# Mutating a minibinder against a LAGLIDADG homing endonuclease

The target was a LAGLIDADG homing endonuclease from Priestia, possibly a single domain of it.

Target sequence: MELLNGVTGFYIDLKDKPPATSLKQFKIHSYEAARTYNGELLECNDTDVHSNFLFSVLRISNKEVYVLLNKHYPFVAFASSVHEERITFVNDKELSFFFSAFYTILGAESLNEKLMYTRKKGSVLINNDNQLNSAELAQIAYWKPITLGEVLYNYWD

Starting binder sequence: MEEEESEFEEDLEGLSDFQMQAFRYFLEKHKDFLKNNFESMTLKGKVIYYVFIEGLTREEVKEKFPDLSDEKLSRYMEEFKEIAKEAIEELSQ

Computed backbone of the complex, before any changes:
Amino acid sequence: MELLNGVTGFYIDLKDKPPATSLKQFKIHSYEAARTYNGELLECNDTDVHSNFLFSVLRISNKEVYVLLNKHYPFVAFASSVHEERITFVNDKELSFFFSAFYTILGAESLNEKLMYTRKKGSVLINNDNQLNSAELAQIAYWKPITLGEVLYNYWD
Amino acid sequence: MEEEESEFEEDLEGLSDFQMQAFRYFLEKHKDFLKNNFESMTLKGKVIYYVFIEGLTREEVKEKFPDLSDEKLSRYMEEFKEIAKEAIEELSQ
């Protein structure tokens, strides 16, 4: 998996800011996903100004699943729990089938891959395939994420 | 419409008749939603929509997307087949 420029939510110049994903569309898609599988949309929010992702919570067959959408790329992941210190990524076949019409689905295995980097003064050199900008590298140097998922879905603001 | 089935049926070889029926039912059930939300779909999603909802031929799909190669189109159909196989047991119940 390649880490794209601006995926963390950080950028150098305002003109380089990646487009924002749409909460309105995400809510529409999340409602339809819930209807499709005879479930319920419990929540769909962007209220955490410190994160780089939107989320919805679906209850299907007495199980709750978080659907995470990166704010800057159409990257959707599924989680069983979401906390600032840890997101527990899962795979969901039915939700993957539905959301794949509208988003790129990131698998739990890929999200749990280790971020490989060497330290530099105030920054890092990333060994994983990446297009990360210098502002993003500085954030990685500070927050010291362990996995690709912690870069793609973060609380770094 | 000239035919019931798409010319892409050979690209989907390996799906049972039951799996294909479940898939077509799913698409027909969501036809209006997909049409109303077409612009928010991925390129792969749009290709699948044109093939199975609009019934377009391979050439007609390439006319809609001039930069879409035959190799990429076949890959989209193969990837879709894999996703549909994994999900279809839930759609058929």

All structures and binding outcomes described here were computed, not measured.

## Candidate 1: L34S, A87G

The L34S, A87G variant was evaluated, and the predicted verdict was detrimental. In the starting baseline, binder Leu34 in helix 2 rested against target Phe102, and binder Ala87 in helix 5 against target Phe97. Ser34 lost its contact and Gly87 only grazed the target, although binder Leu91 gained contact with target Tyr37. Stripping nonpolar surface from beside two aromatic rings was the likely cost.

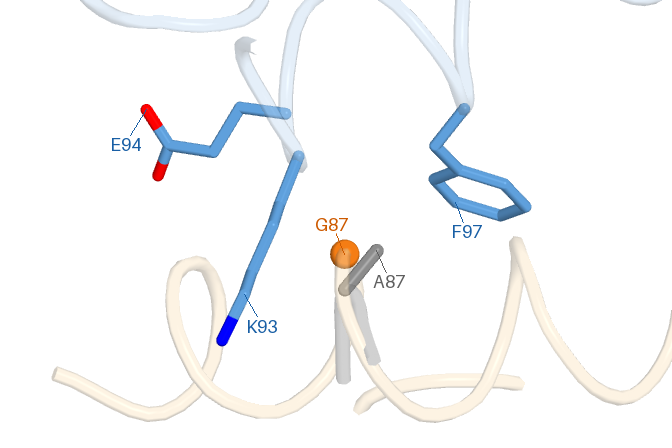
A87G is shown near target Lys93, Glu94 and Phe97, with the old side chain gray, the new one orange and target residues blue. In every panel, a dashed line is a polar contact in that particular model; a bond that most other predictions lack is treated as absent in the text.

## Candidate 2: A84H

Once A84H was introduced, the design became a weaker binder in the prediction. Binder Ala84 in helix 5 only brushed target Phe97, and histidine did no more. The contacts did not explain the loss, though a bulky polar ring may have been hard to accommodate.

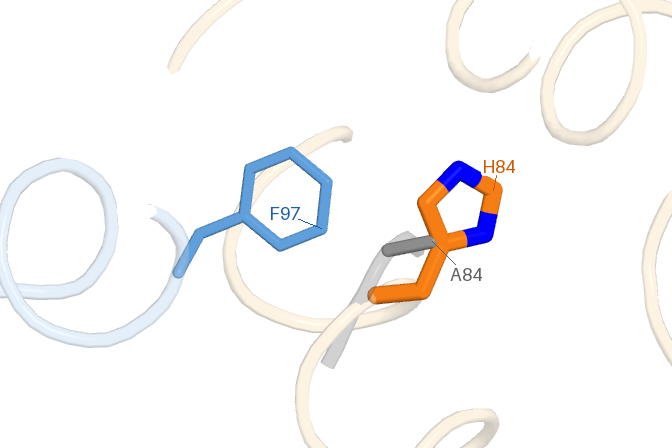
A84H is shown beside target Phe97.

## Candidate 3: K29L, L34I, I83W, A84Y

Against the baseline, the K29L, L34I, I83W, A84Y variant was predicted to bind far more weakly. It could not be placed reliably on the target. Binder Ile83 had lain against target Phe97, with Ala84 close by, so two large rings may have crowded that site. The two helix 2 mutations could also have contributed.

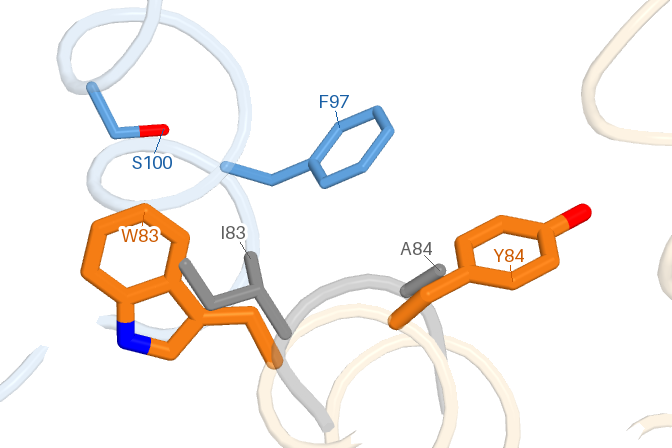
I83W and A84Y are shown with target Phe97 and Ser100.

## Candidate 4: K29E, F33G, F80N, E86D

The binder was modified through K29E, F33G, F80N and E86D, and its predicted affinity fell sharply. No dependable complex emerged. Binder Phe33 had nestled among target Ile28, His29, Glu32, Phe98 and Phe102, while binder Phe80 met target Phe97 and binder Glu86 met target Lys93. Losing both aromatic side chains was a plausible cause, but neither mutation was tested alone.

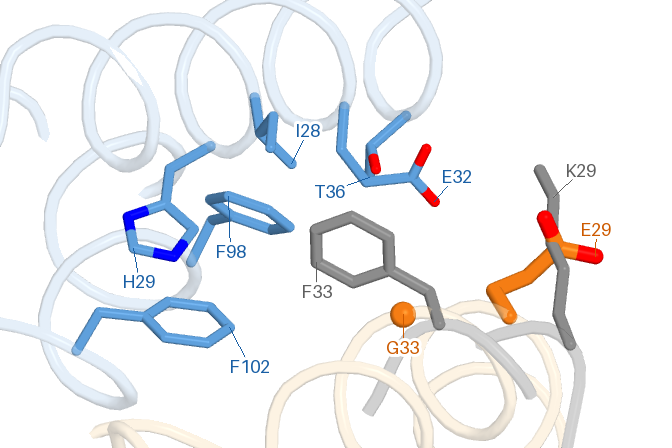
F33G and K29E are overlaid on the earlier pose, near target Ile28, His29, Glu32, Thr36, Phe98 and Phe102.

## Candidate 5: M41F

Evaluation of M41F predicted a strongly detrimental effect. Binder Met41, in the loop after helix 2, had fitted against target Ala101 and Phe102; with phenylalanine, the binding arrangement became uncertain. Both residues are hydrophobic, so the site probably depended on shape, suiting a flexible, unbranched chain better than a rigid ring.

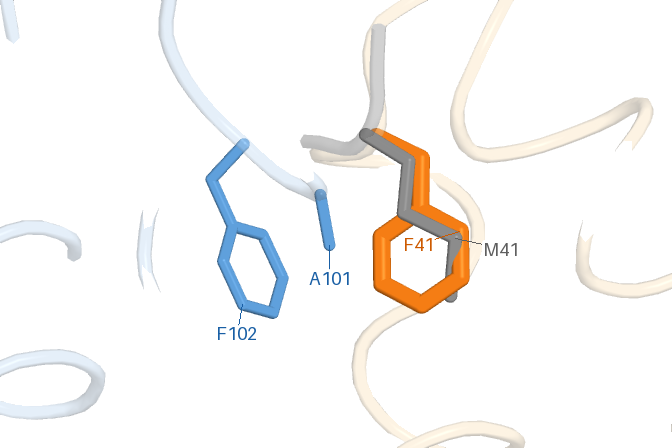
M41F is shown with target Ala101 and Phe102.

## Candidate 6: Q21L, H30N, M41L, T42P

With Q21L, H30N, M41L and T42P in place, the design was expected to be a much weaker binder. Its position on the target was unresolved. Binder His30 had hydrogen-bonded to target Thr36, and binder Thr42 had formed a backbone-to-backbone hydrogen bond with target Ala101. Proline lacks an amide hydrogen and restricts the backbone, so it may have disrupted that pairing, though replacing His30 or Met41 could also have mattered.

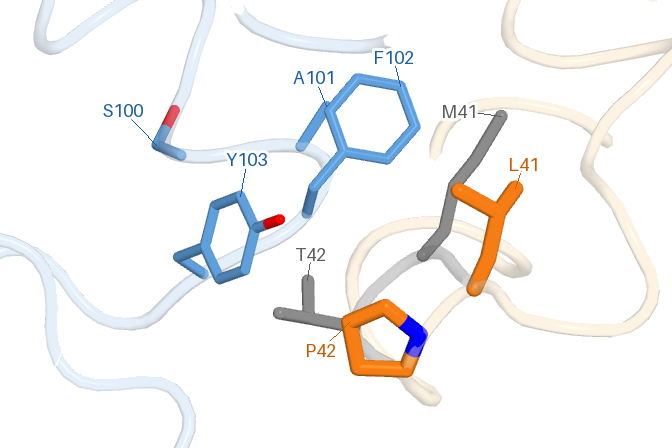
T42P and M41L are overlaid on the earlier pose, beside target Ser100, Ala101, Phe102 and Tyr103.

## Candidate 7: L34V

Compared with the baseline, the L34V variant had weaker predicted binding. Valine, like serine earlier, failed to keep the contact between binder Leu34 and target Phe102. Since valine is still nonpolar, its shorter reach was the likely problem.

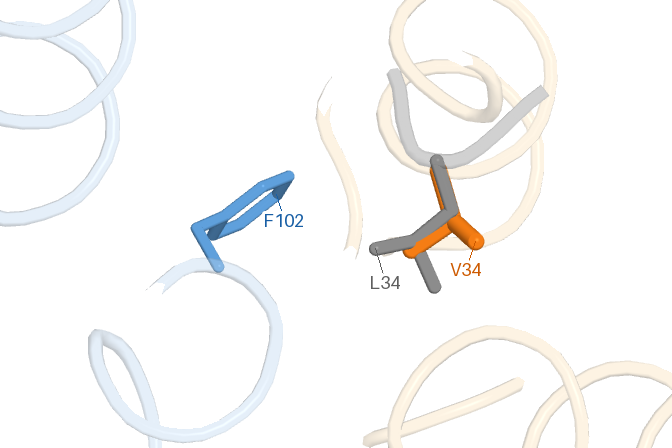
L34V is shown beside target Phe102.

## Candidate 8: K29L, E90L

K29L and E90L were applied, and the computed affinity dropped steeply. Binder position 29 made no lasting contact before or after, while Leu90 in helix 5 gained contacts with target Lys93 and Glu94. These gains did not account for the outcome, although leucine may have been a poor partner for two charged residues.

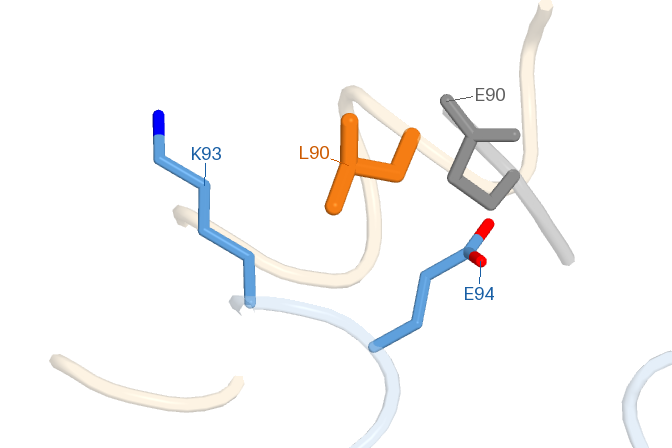
E90L is shown with target Lys93 and Glu94.

## Candidate 9: H30R

The H30R variant was assessed, and the predicted verdict was beneficial. Binder Arg30 in helix 2 kept histidine's hydrogen bond to target Thr36 and added a salt bridge to target Glu32, as its length and positive charge allowed. Binder Phe26 and Leu91 also gained contact with target Tyr37, and Leu91 with target Glu94. These additions probably explained the gain, and this candidate became the baseline.

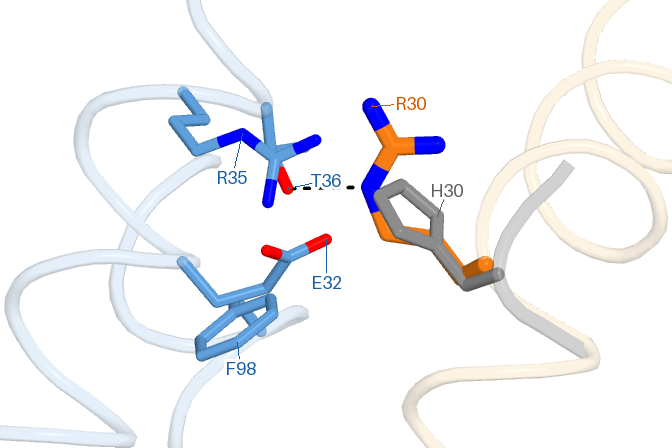
H30R is shown with target Glu32, Arg35, Thr36 and Phe98.

## Candidate 10: T42N, K44R

Once T42N and K44R were introduced, the design became a tighter binder in the prediction. Binder Asn42 retained the backbone bond to target Ala101 and added hydrogen bonds to the backbones of target Ser100 and Tyr103. Binder Arg44 in helix 3 also bonded to the Ser100 backbone, whereas lysine had made no persistent contact. Together, these bonds apparently outweighed lost contacts, including binder Asn37 with target Phe102 and binder Leu91 with target Tyr37. Both mutations were carried forward.

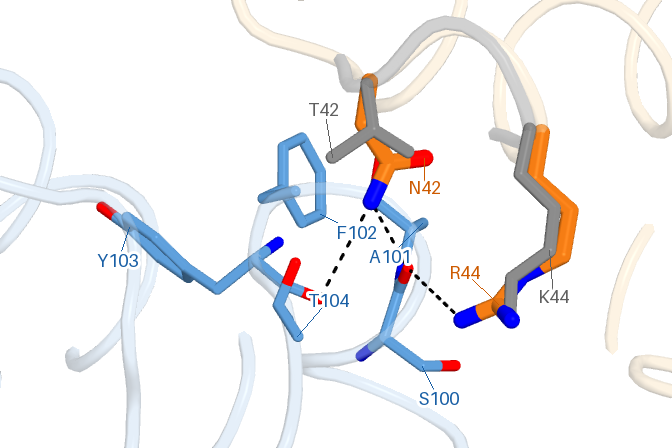
T42N and K44R are shown along target Ser100 to Thr104.

## Candidate 11: L34Q, S40T, N42I, R44E

Set against the new baseline, the L34Q, S40T, N42I, R44E variant was predicted to bind more tightly. Binder Ile42 gave up asparagine's extra hydrogen bonds but kept the backbone bond to target Ala101 and lay against target Phe102 and Tyr103, a suitable setting for a nonpolar side chain. Binder Thr40 preserved serine's contact with target Gln25 and hydrogen bond to target His29. On the binder, Gln34 only skimmed the target, and Glu44 lost arginine's bond.

The interface also shifted. Binder Lys29 now bonded to the backbone of target Thr36, and binder Arg30 exchanged its salt bridge for a bond to the backbone of target Phe97, escaping the nearby positive charge of target Arg35. No single mutation could be credited, and all four entered the baseline.

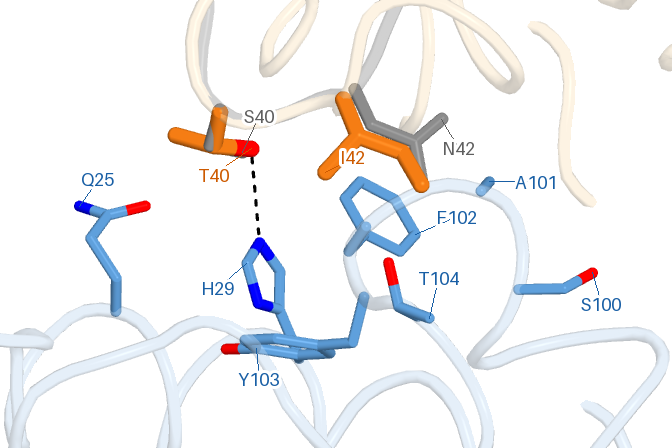
N42I and S40T are shown with target Gln25, His29 and Ser100 to Thr104.

## Candidate 12: I42N, E90Q

The binder was altered through I42N and E90Q, and its expected affinity fell sharply. No reliable binding arrangement was found. Glutamine removed the negative charge of binder Glu90, which had sat near the like-charged target Glu94. Any relief may have been outweighed by losing binder Ile42 from the target's aromatic rings.

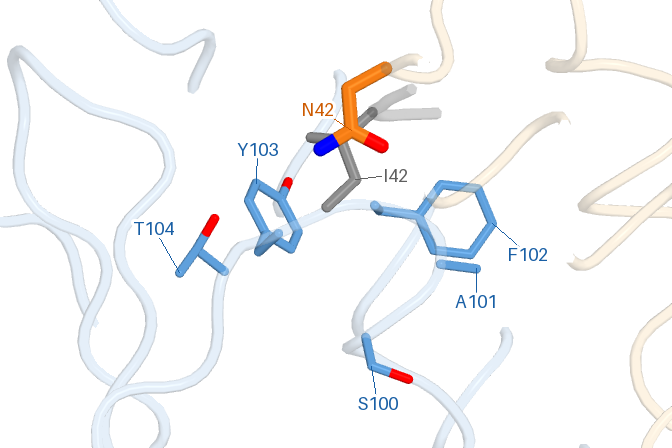
I42N is overlaid on the earlier pose, along target Ser100 to Thr104.

## Candidate 13: F23Q, K29Q, M41I, G45L

Evaluation of F23Q, K29Q, M41I and G45L predicted a highly detrimental result. The complex was poorly defined. The mutations removed the binder Phe23 ring from target Phe97, replaced the hydrogen-bonding Lys29, branched the side chain at position 41 and added bulk where binder Gly45 approached target Ala101. Any of these could have hurt.

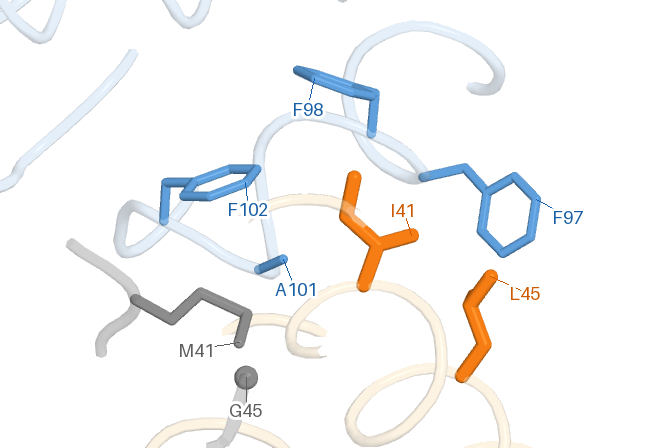
M41I and G45L are overlaid on the earlier pose, near target Phe97, Phe98, Ala101 and Phe102.

## Candidate 14: I42N

With I42N alone, the design became a far weaker predicted binder. It had no dependable placement, so this mutation was enough to reproduce the loss in candidate 12. Yet binder Asn42 had been part of the improvement in candidate 10. Asparagine may have needed Arg44 or other features of that background, whereas this baseline apparently relied on isoleucine against target Phe102 and Tyr103.

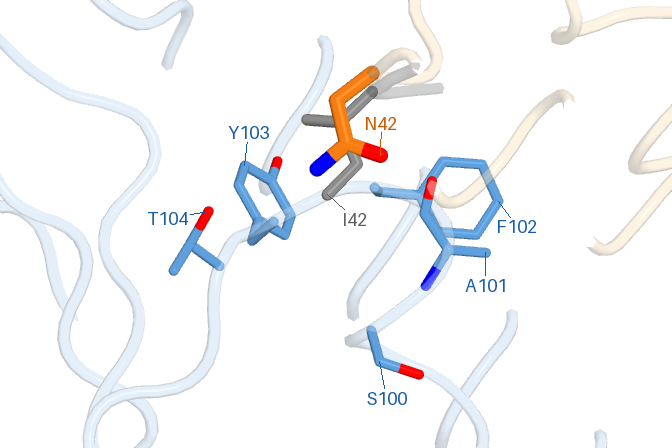
The lone I42N mutation is overlaid on the earlier pose, beside target Ser100 to Thr104.

## Candidate 15: R30S, M41V, I83S, E90R

Relative to the baseline, the R30S, M41V, I83S, E90R variant had much weaker computed binding. Its orientation remained uncertain. Binder Arg30 and Ile83 had both touched target Phe97, and serine probably lacked the reach to replace either. Met41 was shortened too, and any attraction between binder Arg90 and target Glu94 did not compensate.

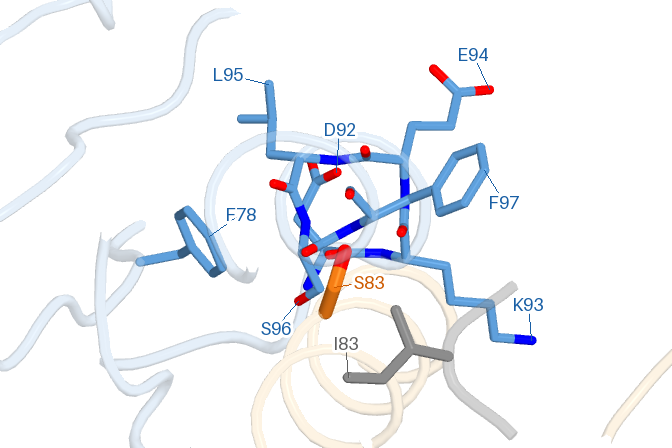
I83S is overlaid on the earlier pose, near target Phe78 and Asp92 to Phe97.

## Candidate 16: F26V, K29R, T40I, A87D

F26V, K29R, T40I and A87D were applied, and predicted affinity declined steeply. No trustworthy complex resulted. On the binder, Val26 lacked the ring that had met target Thr36 and Tyr37, Ile40 lacked a hydroxyl for target His29, and Asp87 brought charge to the site beside target Phe97. Each was a plausible liability, and the effect of Arg29 could not be separated.

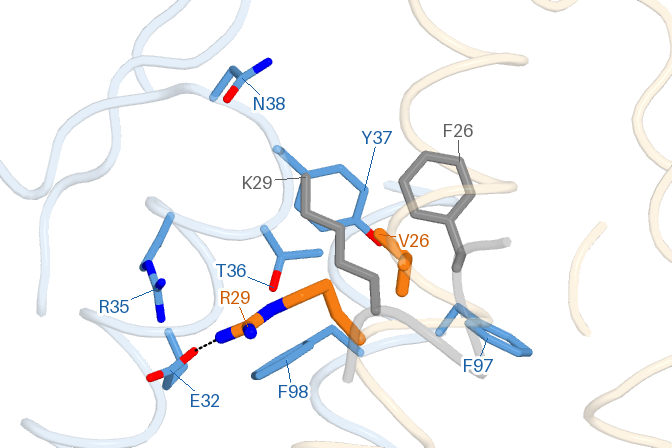
K29R and F26V are shown with target Glu32, Arg35 to Asn38, Phe97 and Phe98.

## Candidate 17: A84H, E90Q

The A84H, E90Q variant was assessed, and the predicted verdict was strongly detrimental. Binder Gln90 gained hydrogen bonds to the backbones of target Lys93 and Glu94. However, binder Ala84 had by now settled against target Phe97, which histidine only grazed, and binder Phe26 lost target Thr36 and Tyr37. Given candidate 2, histidine was the likelier cause.

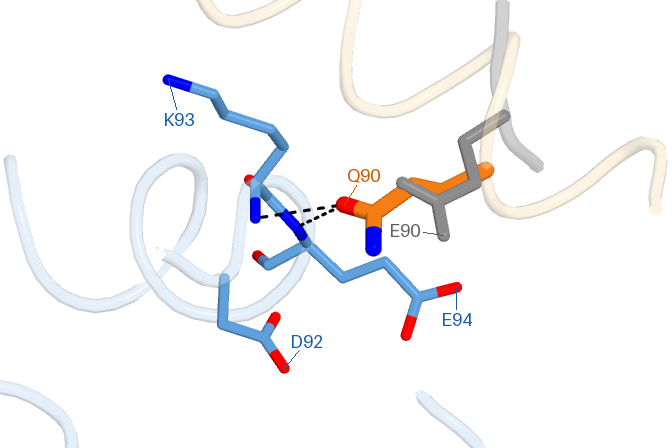
E90Q is shown with target Asp92, Lys93 and Glu94.

## Candidate 18: F80W, E90Q

Once F80W and E90Q were introduced, the design was expected to be a far weaker binder. It could not be positioned with confidence. Tryptophan may have been too large where binder Phe80 met target Phe97, but E90Q was never tested alone and could have contributed.

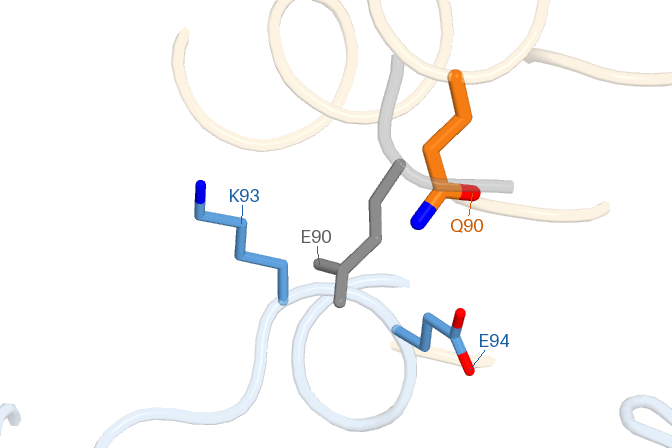
E90Q is overlaid on the earlier pose, beside target Lys93 and Glu94.

## The resulting design

Candidate 11 was the best overall, carrying H30R, L34Q, S40T, T42I and K44E relative to the start. It was predicted to bind far better than the starting design, with a confidently modelled interface.

Final binder sequence: MEEEESEFEEDLEGLSDFQMQAFRYFLEKRKDFQKNNFETMILEGKVIYYVFIEGLTREEVKEKFPDLSDEKLSRYMEEFKEIAKEAIEELSQ

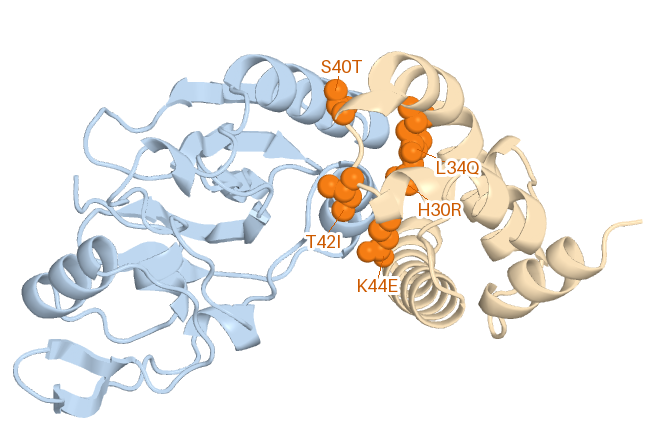
The final complex is shown with the target pale blue, the binder pale orange and side chains that differ from the start as orange spheres.

## What the predictions favored

The predictions favored a close nonpolar fit around the target's aromatic residues. Target Phe97 was surrounded by binder Phe23, Phe80, Ile83, Ala84 and Ala87. Binder Phe33 occupied the patch including target Phe98 and Phe102, while binder Phe26 and Leu91 met target Tyr37. Much of this support came from contacts and combined mutations, leaving individual contributions uncertain.

Around target Ala101 to Tyr103, the favored binder loop had flexible Met41, a backbone hydrogen bond from position 42 and, in the final background, isoleucine there. Polar contacts came from the long, basic binder residues Lys29 and Arg30, which reached the target backbone, and from a small hydroxyl-bearing residue at position 40 facing target His29.

The clearest mutations to avoid were M41F, A84H, L34V in the starting background and I42N in the final one. Combinations that enlarged, shrank or charged the binder residues around target Phe97 also fared poorly, and no candidate that replaced binder Glu90 improved predicted binding, despite its proximity to target Glu94.